# A nanobody against the galactitol transporter subunit IIB

The target was subunit IIB of a PTS galactitol transporter from Bacillaceae, possibly a single domain of the protein.

Target sequence: MNKIIVACGTGVATSTSVIEQIREYLESNGYQAEFYQCRTSEIASQIQSVNPDVIVSTAEVNLDTDIPVLRGVPFLTGLGVEEVNEEIKSYLQRG

Starting nanobody (VHH, 122 residues): QVQLQESGGGLVQAGGSLRLSCAASGTGARILYMGWYRQAPGKERELVASIISDGSTNYADSVKGRFTISRDNAKNTVYLQMNSLKPEDTAVYYCAVSVLDPTEGYKYYRYWGQGTQVTVSS

Predicted complex (target, then binder):
Amino acid sequence: MNKIIVACGTGVATSTSVIEQIREYLESNGYQAEFYQCRTSEIASQIQSVNPDVIVSTAEVNLDTDIPVLRGVPFLTGLGVEEVNEEIKSYLQRG
Amino acid sequence: QVQLQESGGGLVQAGGSLRLSCAASGTGARILYMGWYRQAPGKERELVASIISDGSTNYADSVKGRFTISRDNAKNTVYLQMNSLKPEDTAVYYCAVSVLDPTEGYKYYRYWGQGTQVTVSS
């Protein structure tokens, strides 16, 4: 099962919006994922418990990790959304 | 686990109105997202309208100006007021909710209703 951490600096509503945009794109392309939502300060601890395939963060993240960390700002601005969704998909397995 | 109870579907003439309701029960977790989706025969399920915990809403272009989503947080219930109905609105309408369960590593759970039929005759 694909696993995605979505992290924002503040506001549960912001990360909820990002998750739902990613879910809609993935499902329309035949992908499924479990989503985990946290603050950016919590990402390091959540990596250990979740073991995600990809992390999407709306704020800058400085972590020493092999897990891809993608910038989620496009989901807030509406610019470059397809490009970031395609990059997310590139780390996942279909089905 | 979360249980969703949908109501308000039925048969209506074009130009008419219906109001869908979906009540969520079985969780103490805060409901972050509530939405209505629809699926017509032979088509993929599509988002109709959604509302998130800060009150912001989203609508499919095909329903803007005709449908209104709202929620009652005290009752954990989402509504879809459907006005000026057209035959192309005919579909099974599904309620969806999402919750965050902090006891499972902040896992974001999605639950679906069983669907309610809306049929708009010309």

The site combined a helical face of the target (V12, A13, T16, S17, I19, E20, R23 and E24), the neighboring strand from E34 to Q37, and Q46 in another helix. Numbering is sequential along each chain and follows no antibody scheme. All structures and outcomes here were computed, and none was checked by experiment.

Each mutant was built on the current lead, initially the starting nanobody, and compared with it. All changes were in the binder.

## L100->N/R110->I

In CDR3, L100 rested against target Q37, while R110 formed a salt bridge with target E20 and lay beside the like-charged R23. Computed binding went down sharply. The nanobody docked differently, with N100 making no lasting contact and I110 meeting target T77 and L79. Losing a nonpolar contact and a charge pair together probably unseated the loop.

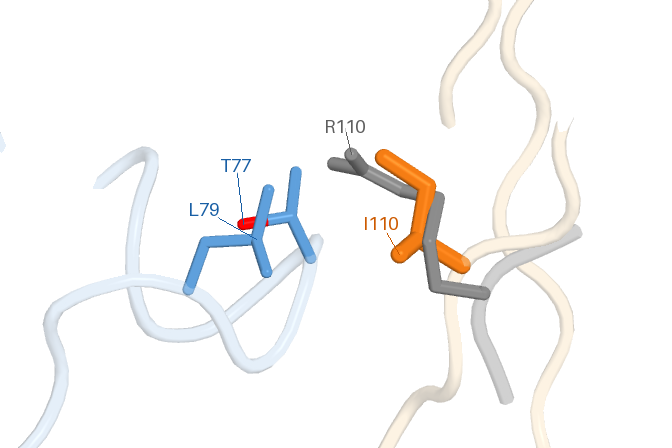
R110->I is shown near target T77 and L79, with the old binder laid onto the new pose and, as in all close-ups, the old side chain gray, the new one orange and target residues blue. Throughout, dashed lines are the polar contacts of just the one model drawn; the text counts only contacts that most of the models share.

## T103->S/Y109->T

Neither T103 nor Y109, both in CDR3, touched the target consistently. This mutant was superior by the score and became the current lead. The smaller S103 and T109 also stayed off the target, so contacts did not explain the gain.

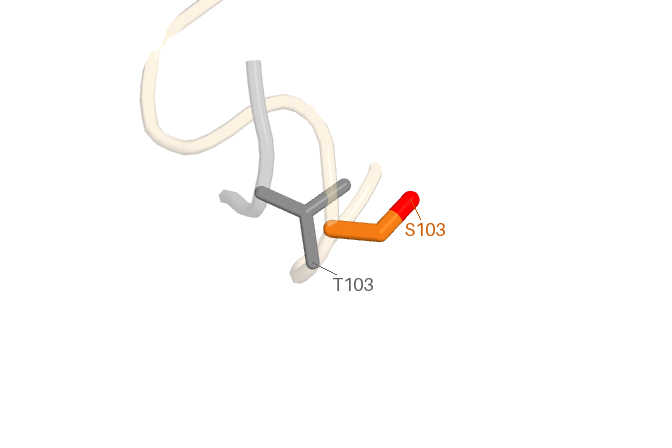
T103->S is shown with no target residue close enough to draw.

## I52->T/K107->R

I52 in CDR2 lay against target A13 and T16. K107 in CDR3 leaned on target E34 and Y36 and formed a salt bridge with E34. Computed binding went down. R107 kept the bridge and the Y36 contact, but T52 only grazed T16, suggesting that threonine was too small and polar for this patch.

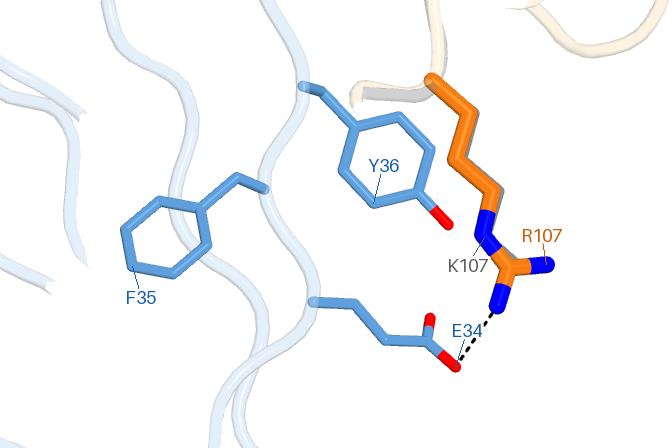
K107->R is shown with target E34, F35 and Y36.

## S98->R/Y106->D

Within CDR3, S98 hydrogen-bonded to target E20, and the backbone of Y106 paired with that of target Q37. The mutant was far inferior by the score and could not be placed reliably on the target. Arginine may have been too bulky for the serine's place, or aspartate may have been repelled by nearby target E42.

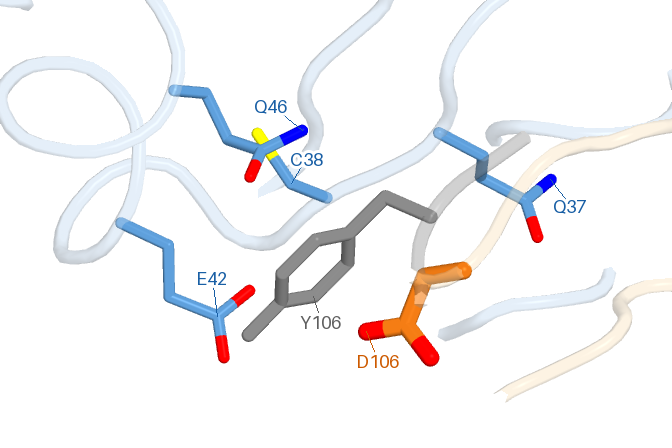
Y106->D is shown with target Q37, C38, E42 and Q46, the mutant laid onto the earlier design's pose.

## Y33->K/Y108->G

Y33 in CDR1 covered target T16 and E20. Y108 in CDR3 contacted target T16, I19, E20 and F35, hydrogen-bonded to E20 and paired its backbone with F35. Computed binding fell steeply, and no dependable binding mode emerged. Removing both rings probably stripped much of the packing against the helix.

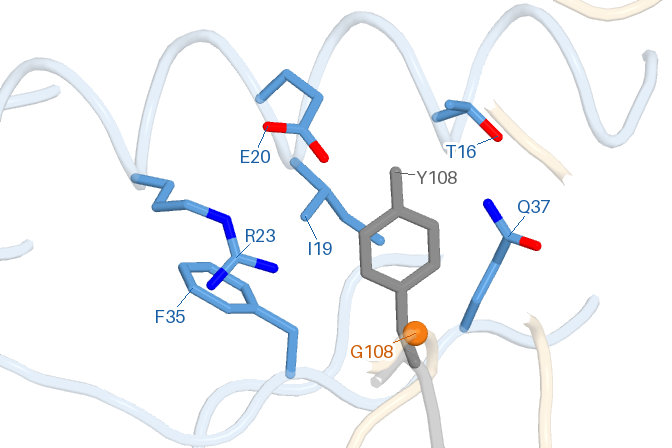
Y108->G is shown with target T16, I19, E20, R23, F35 and Q37, the mutant laid onto the earlier design's pose.

## R30->V/L32->G

In CDR1, R30 brushed target V12 and L32 sat against it. By the score, this pair was much inferior to the current lead. V30 made no regular contact, G32 only skimmed target T16, and binder Y108 lost its packing against target E20. Uncovering the nonpolar V12 may have loosened this edge of the interface.

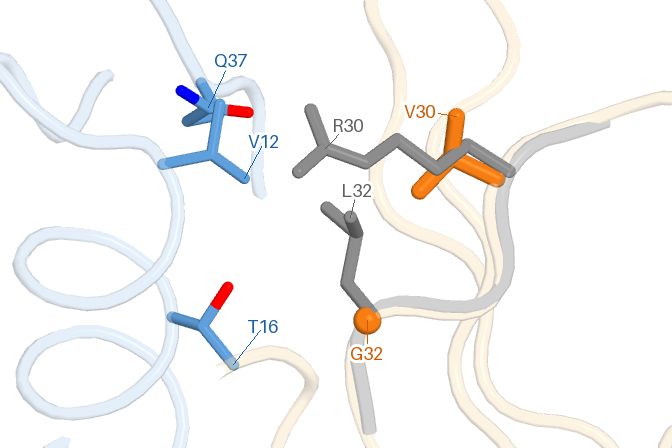
L32->G and R30->V are shown with target V12, T16 and Q37.

## I52->Y/Y108->F

I52 covered target A13 and T16, while Y108 spanned the helix and strand and hydrogen-bonded to target E20. Computed binding dropped a long way. Y52 met target T16 and S17 but left A13. F108 kept target T16, I19 and the F35 backbone pairing but, lacking a hydroxyl, lost E20. Either loss could have outweighed a new backbone hydrogen bond from binder G105 to target Q46.

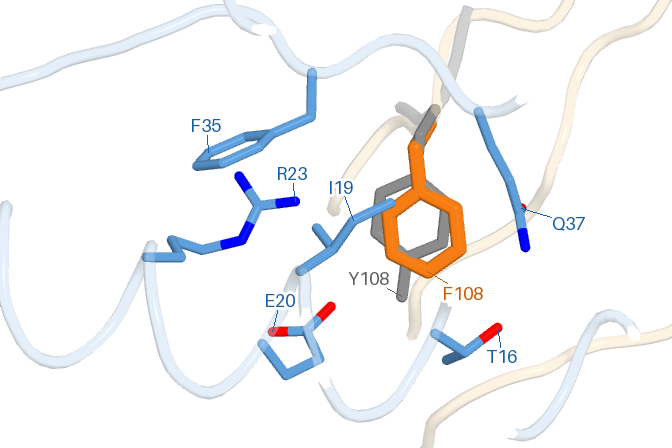
Y108->F is shown with target T16, I19, E20, R23, F35 and Q37.

## K107->W/Y108->Q

These neighbors held the target strand, K107 at E34 and Y36, and Y108 at F35, with its ring reaching the helix. The result was greatly inferior by the score, and its position on the target was uncertain. Tryptophan could not form the salt bridge, and glutamine probably made a poor substitute for a broad ring.

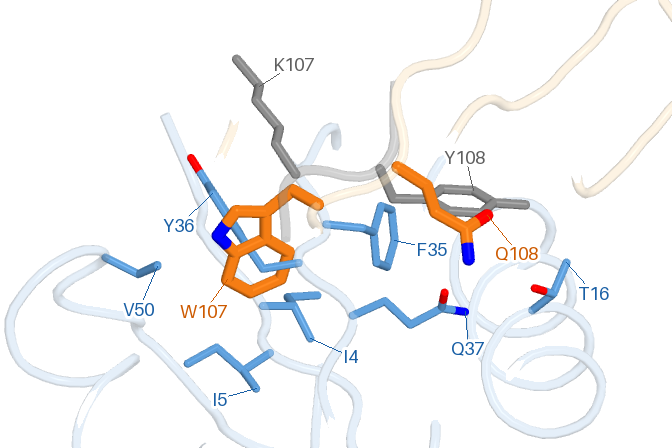
Y108->Q and K107->W are shown with target I4, I5, T16, F35, Y36, Q37 and V50, the mutant laid onto the earlier design's pose.

## Y106->R/R110->G

Y106 paired with target Q37 through its backbone, and R110 bridged to target E20 beside R23. A large fall in computed binding followed. R106 kept the pairing and added contacts with target Q37 and C38 and a salt bridge to E42, while binder G105 bonded to target Q46. G110 lost touch with the target, suggesting that gains along the strand could not replace the hold on the helix.

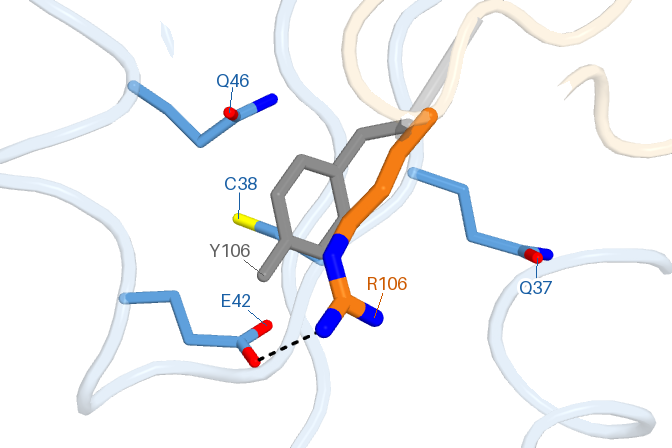
Y106->R is shown with target Q37, C38, E42 and Q46.

## Y33->W/K107->E

Y33 lay over target T16 and E20, and K107 paired its charge with target E34. The mutant was inferior by the score. W33 retained both contacts and E107 still touched target Y36, but the salt bridge became a probably repulsive meeting of two acids. A new hydrogen bond from binder Y37 to target E24, and contact between binder I52 and target S17, did not make up the difference.

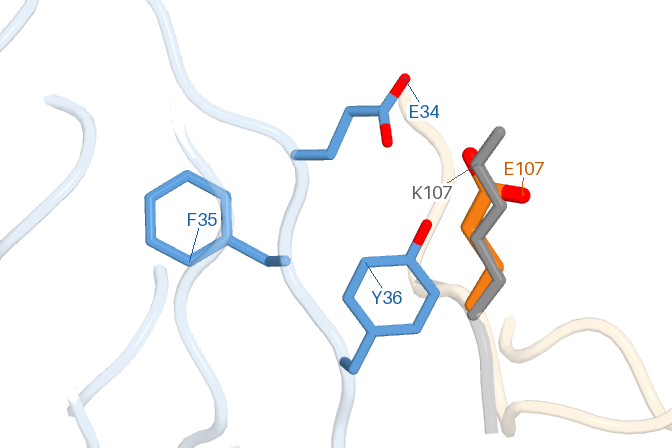
K107->E is shown with target E34, F35 and Y36.

## Y33->S/Y108->F

Both tyrosines touched target T16 and E20, and Y108 also hydrogen-bonded to E20. Computed binding went down heavily. S33 made its own hydrogen bond to E20 but left T16, while F108 lost E20 and touched target R23. Binder R110 switched its salt bridge from target E20 to E27. Although binder I52 gained target S17 and binder G105 gained target Q46, the disrupted network around E20 probably mattered more.

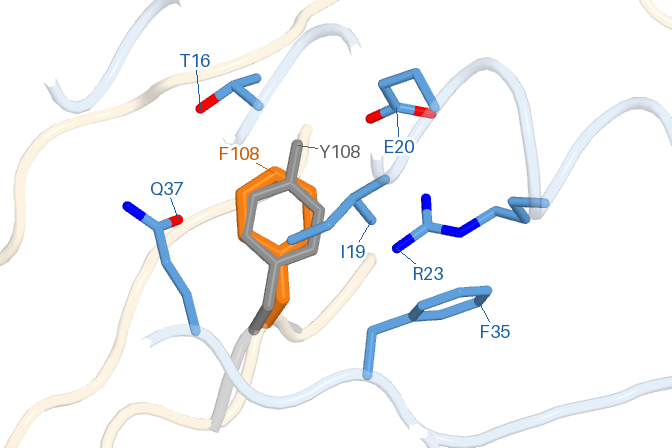
Y108->F is shown with target T16, I19, E20, R23, F35 and Q37.

## Y33->W/R110->Y

Y33 rested on target T16 and E20, and R110 bridged to E20 close to target R23. The score marked this mutant as far inferior. W33 kept its contacts, and Y110 lay against E20 and R23 and hydrogen-bonded to R23. However, the salt bridge was gone, the nanobody shifted, and binder S98 lost its bond to E20. Relieving the like-charge contact apparently did not repay those losses.

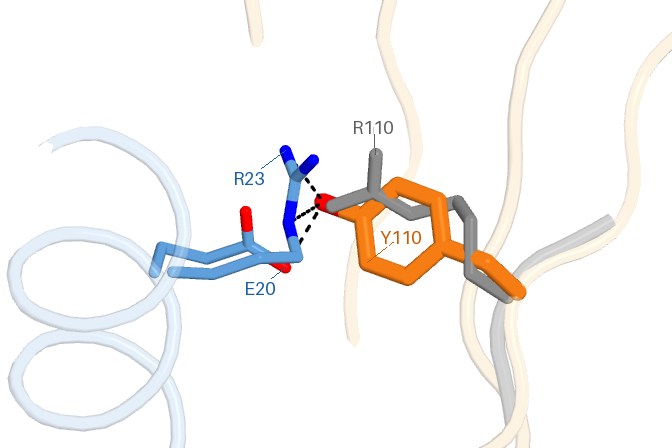
R110->Y is shown with target E20 and R23.

## I52->P/K107->V

I52 contacted target A13 and T16 on the helix, and K107 contacted target E34 and Y36 on the strand. Computed binding declined severely, with no trustworthy model of the complex. Proline may have distorted CDR2, while valine lacked the reach and charge to pair with E34.

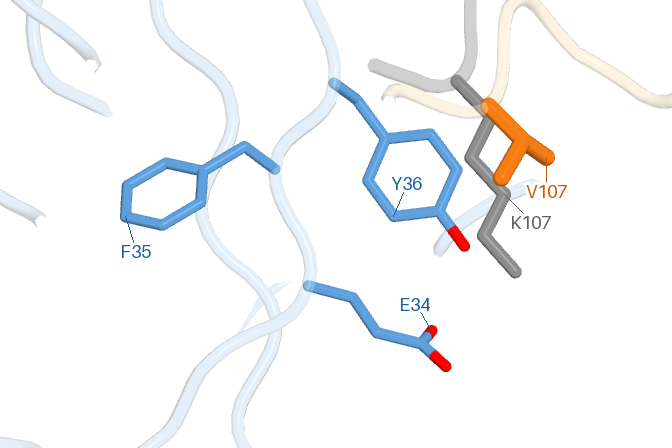
K107->V is shown with target E34, F35 and Y36, the mutant laid onto the earlier design's pose.

## Y108->I/R110->S

Y108 and R110 both engaged target E20, through a hydrogen bond and a salt bridge respectively. This mutant was inferior by a wide margin in the score, and its docking remained unresolved. The shorter side chains probably left E20 without two of its partners.

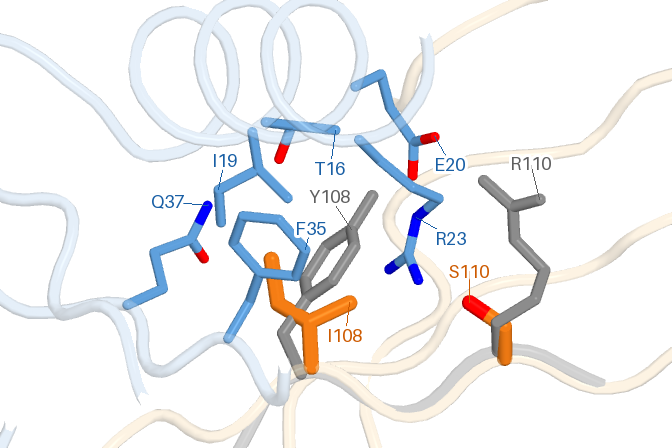
Y108->I and R110->S are shown with target T16, I19, E20, R23, F35 and Q37, the mutant laid onto the earlier design's pose.

## A29->G/D101->Y

A29 in CDR1 and D101 in CDR3 had no persistent contact with the target. Computed binding went up, and this mutant became the current lead. G29 and Y101 made no lasting contact either, but the backbone of binder G105 gained a hydrogen bond to target Q46. The loops may have settled more favorably, although that bond had also appeared in much poorer mutants and could not explain the gain alone.

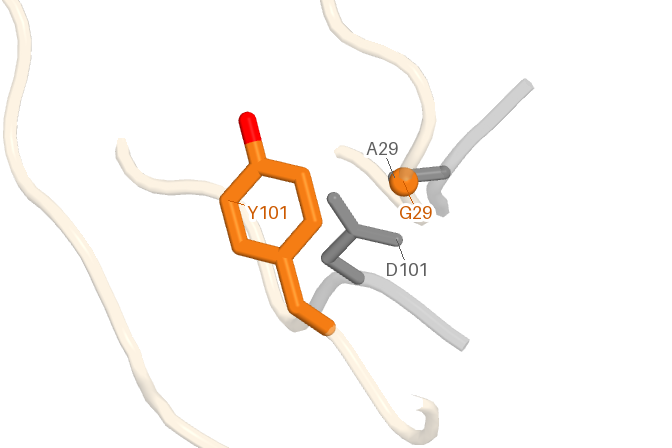
A29->G and D101->Y are shown with no target residue close enough to draw.

## I52->T/R110->K

I52 sat against target A13 and T16, and R110 supplied a salt bridge to target E20. The mutant proved far inferior by the score. K110 preserved the bridge and still lay beside target R23, but T52 made only glancing contact with A13 and T16, and the nanobody shifted. Thinner packing at 52 was a plausible cause, though lysine may also have held E20 less well than arginine.

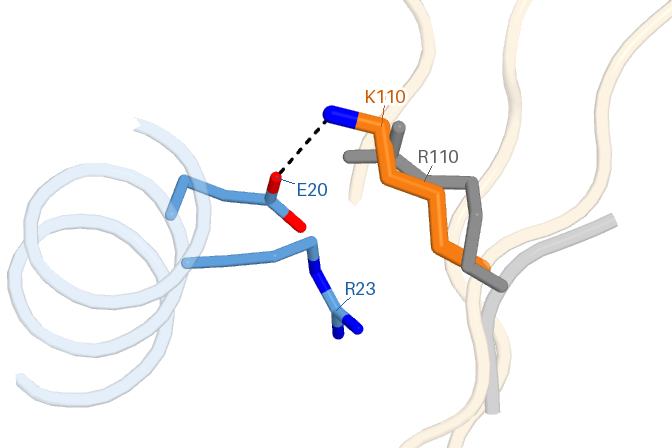
R110->K is shown with target E20 and R23.

## R30->I/Y101->N

R30 lightly touched target V12, while Y101 had no regular partner on the target. Computed binding went down. Neither I30 nor N101 made a stable contact, and losing so faint a touch explained little. An indirect effect on loop shape was possible.

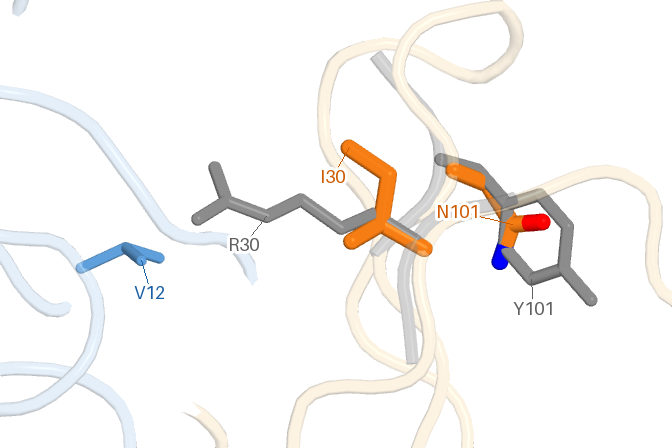
R30->I and Y101->N are shown with target V12.

## I52->T/K107->R, on the current lead

This pair returned in the design carrying G29 and Y101, where I52 still covered target A13 and T16, and K107 bridged to target E34. This time computed binding went down sharply. T52 again only grazed T16, R107 kept target Y36 but lost the bridge, and binder D54 came away from target A13. Weakening both the helix and strand contacts probably accounted for the larger drop.

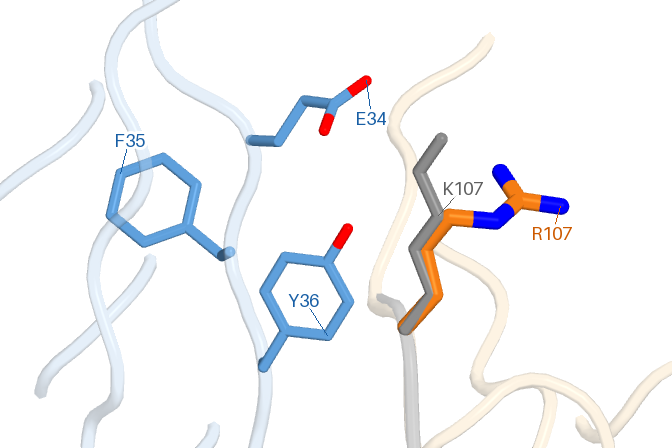
K107->R is shown with target E34, F35 and Y36.

## Y33->M/Y106->G

In the current lead, Y33 lay against target E20 and Y106 paired its backbone with target Q37. The mutant was much inferior by the score. M33 and G106 preserved both interactions, so contacts did not account for the result. Two flexible residues in place of rings may have left the loops less ordered.

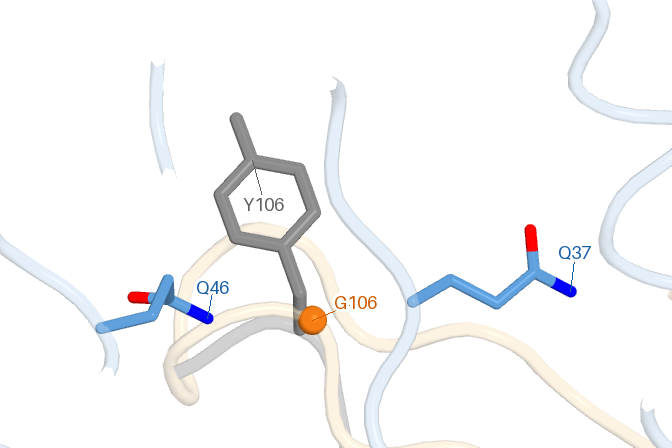
Y106->G is shown with target Q37 and Q46.

## The resulting design

The best design carried T103->S/Y109->T and A29->G/D101->Y. It was far superior to the start by the score, and its interface was predicted with confidence.

Final sequence: QVQLQESGGGLVQAGGSLRLSCAASGTGGRILYMGWYRQAPGKERELVASIISDGSTNYADSVKGRFTISRDNAKNTVYLQMNSLKPEDTAVYYCAVSVLYPSEGYKYTRYWGQGTQVTVSS

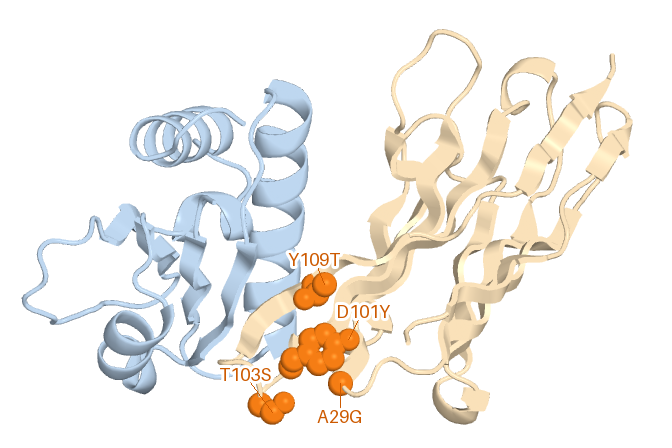
The whole final complex is shown with the target pale blue, the binder pale orange and the side chains that differ from the start as orange spheres.

## What this target wants from a binder

Because changes came in pairs, preferences at single positions remain inferences. The predictions favored surrounding target E20 with four binder residues: a small hydrogen-bonding S98, an aromatic Y33, a positive R110 and Y108 with its hydroxyl. Y108 also covered target T16 and I19, linking the helix to the strand.

Along that strand, they favored backbone pairing of binder Y106 and Y108 with target Q37 and F35, lysine at binder 107 opposite target E34, and nonpolar L100 against target Q37. At the start of the helix, they favored aliphatic binder L32 and I52 over target V12, A13 and T16, with binder D54 also touching A13.

The predictions argued against shrinking these packing residues, placing an acid opposite target E34, or trading partners of target E20 for peripheral contacts. Even conservative swaps appeared in poorer mutants. They favored keeping the contact residues and varying nearby loop positions that did not touch the target, where both gains arose.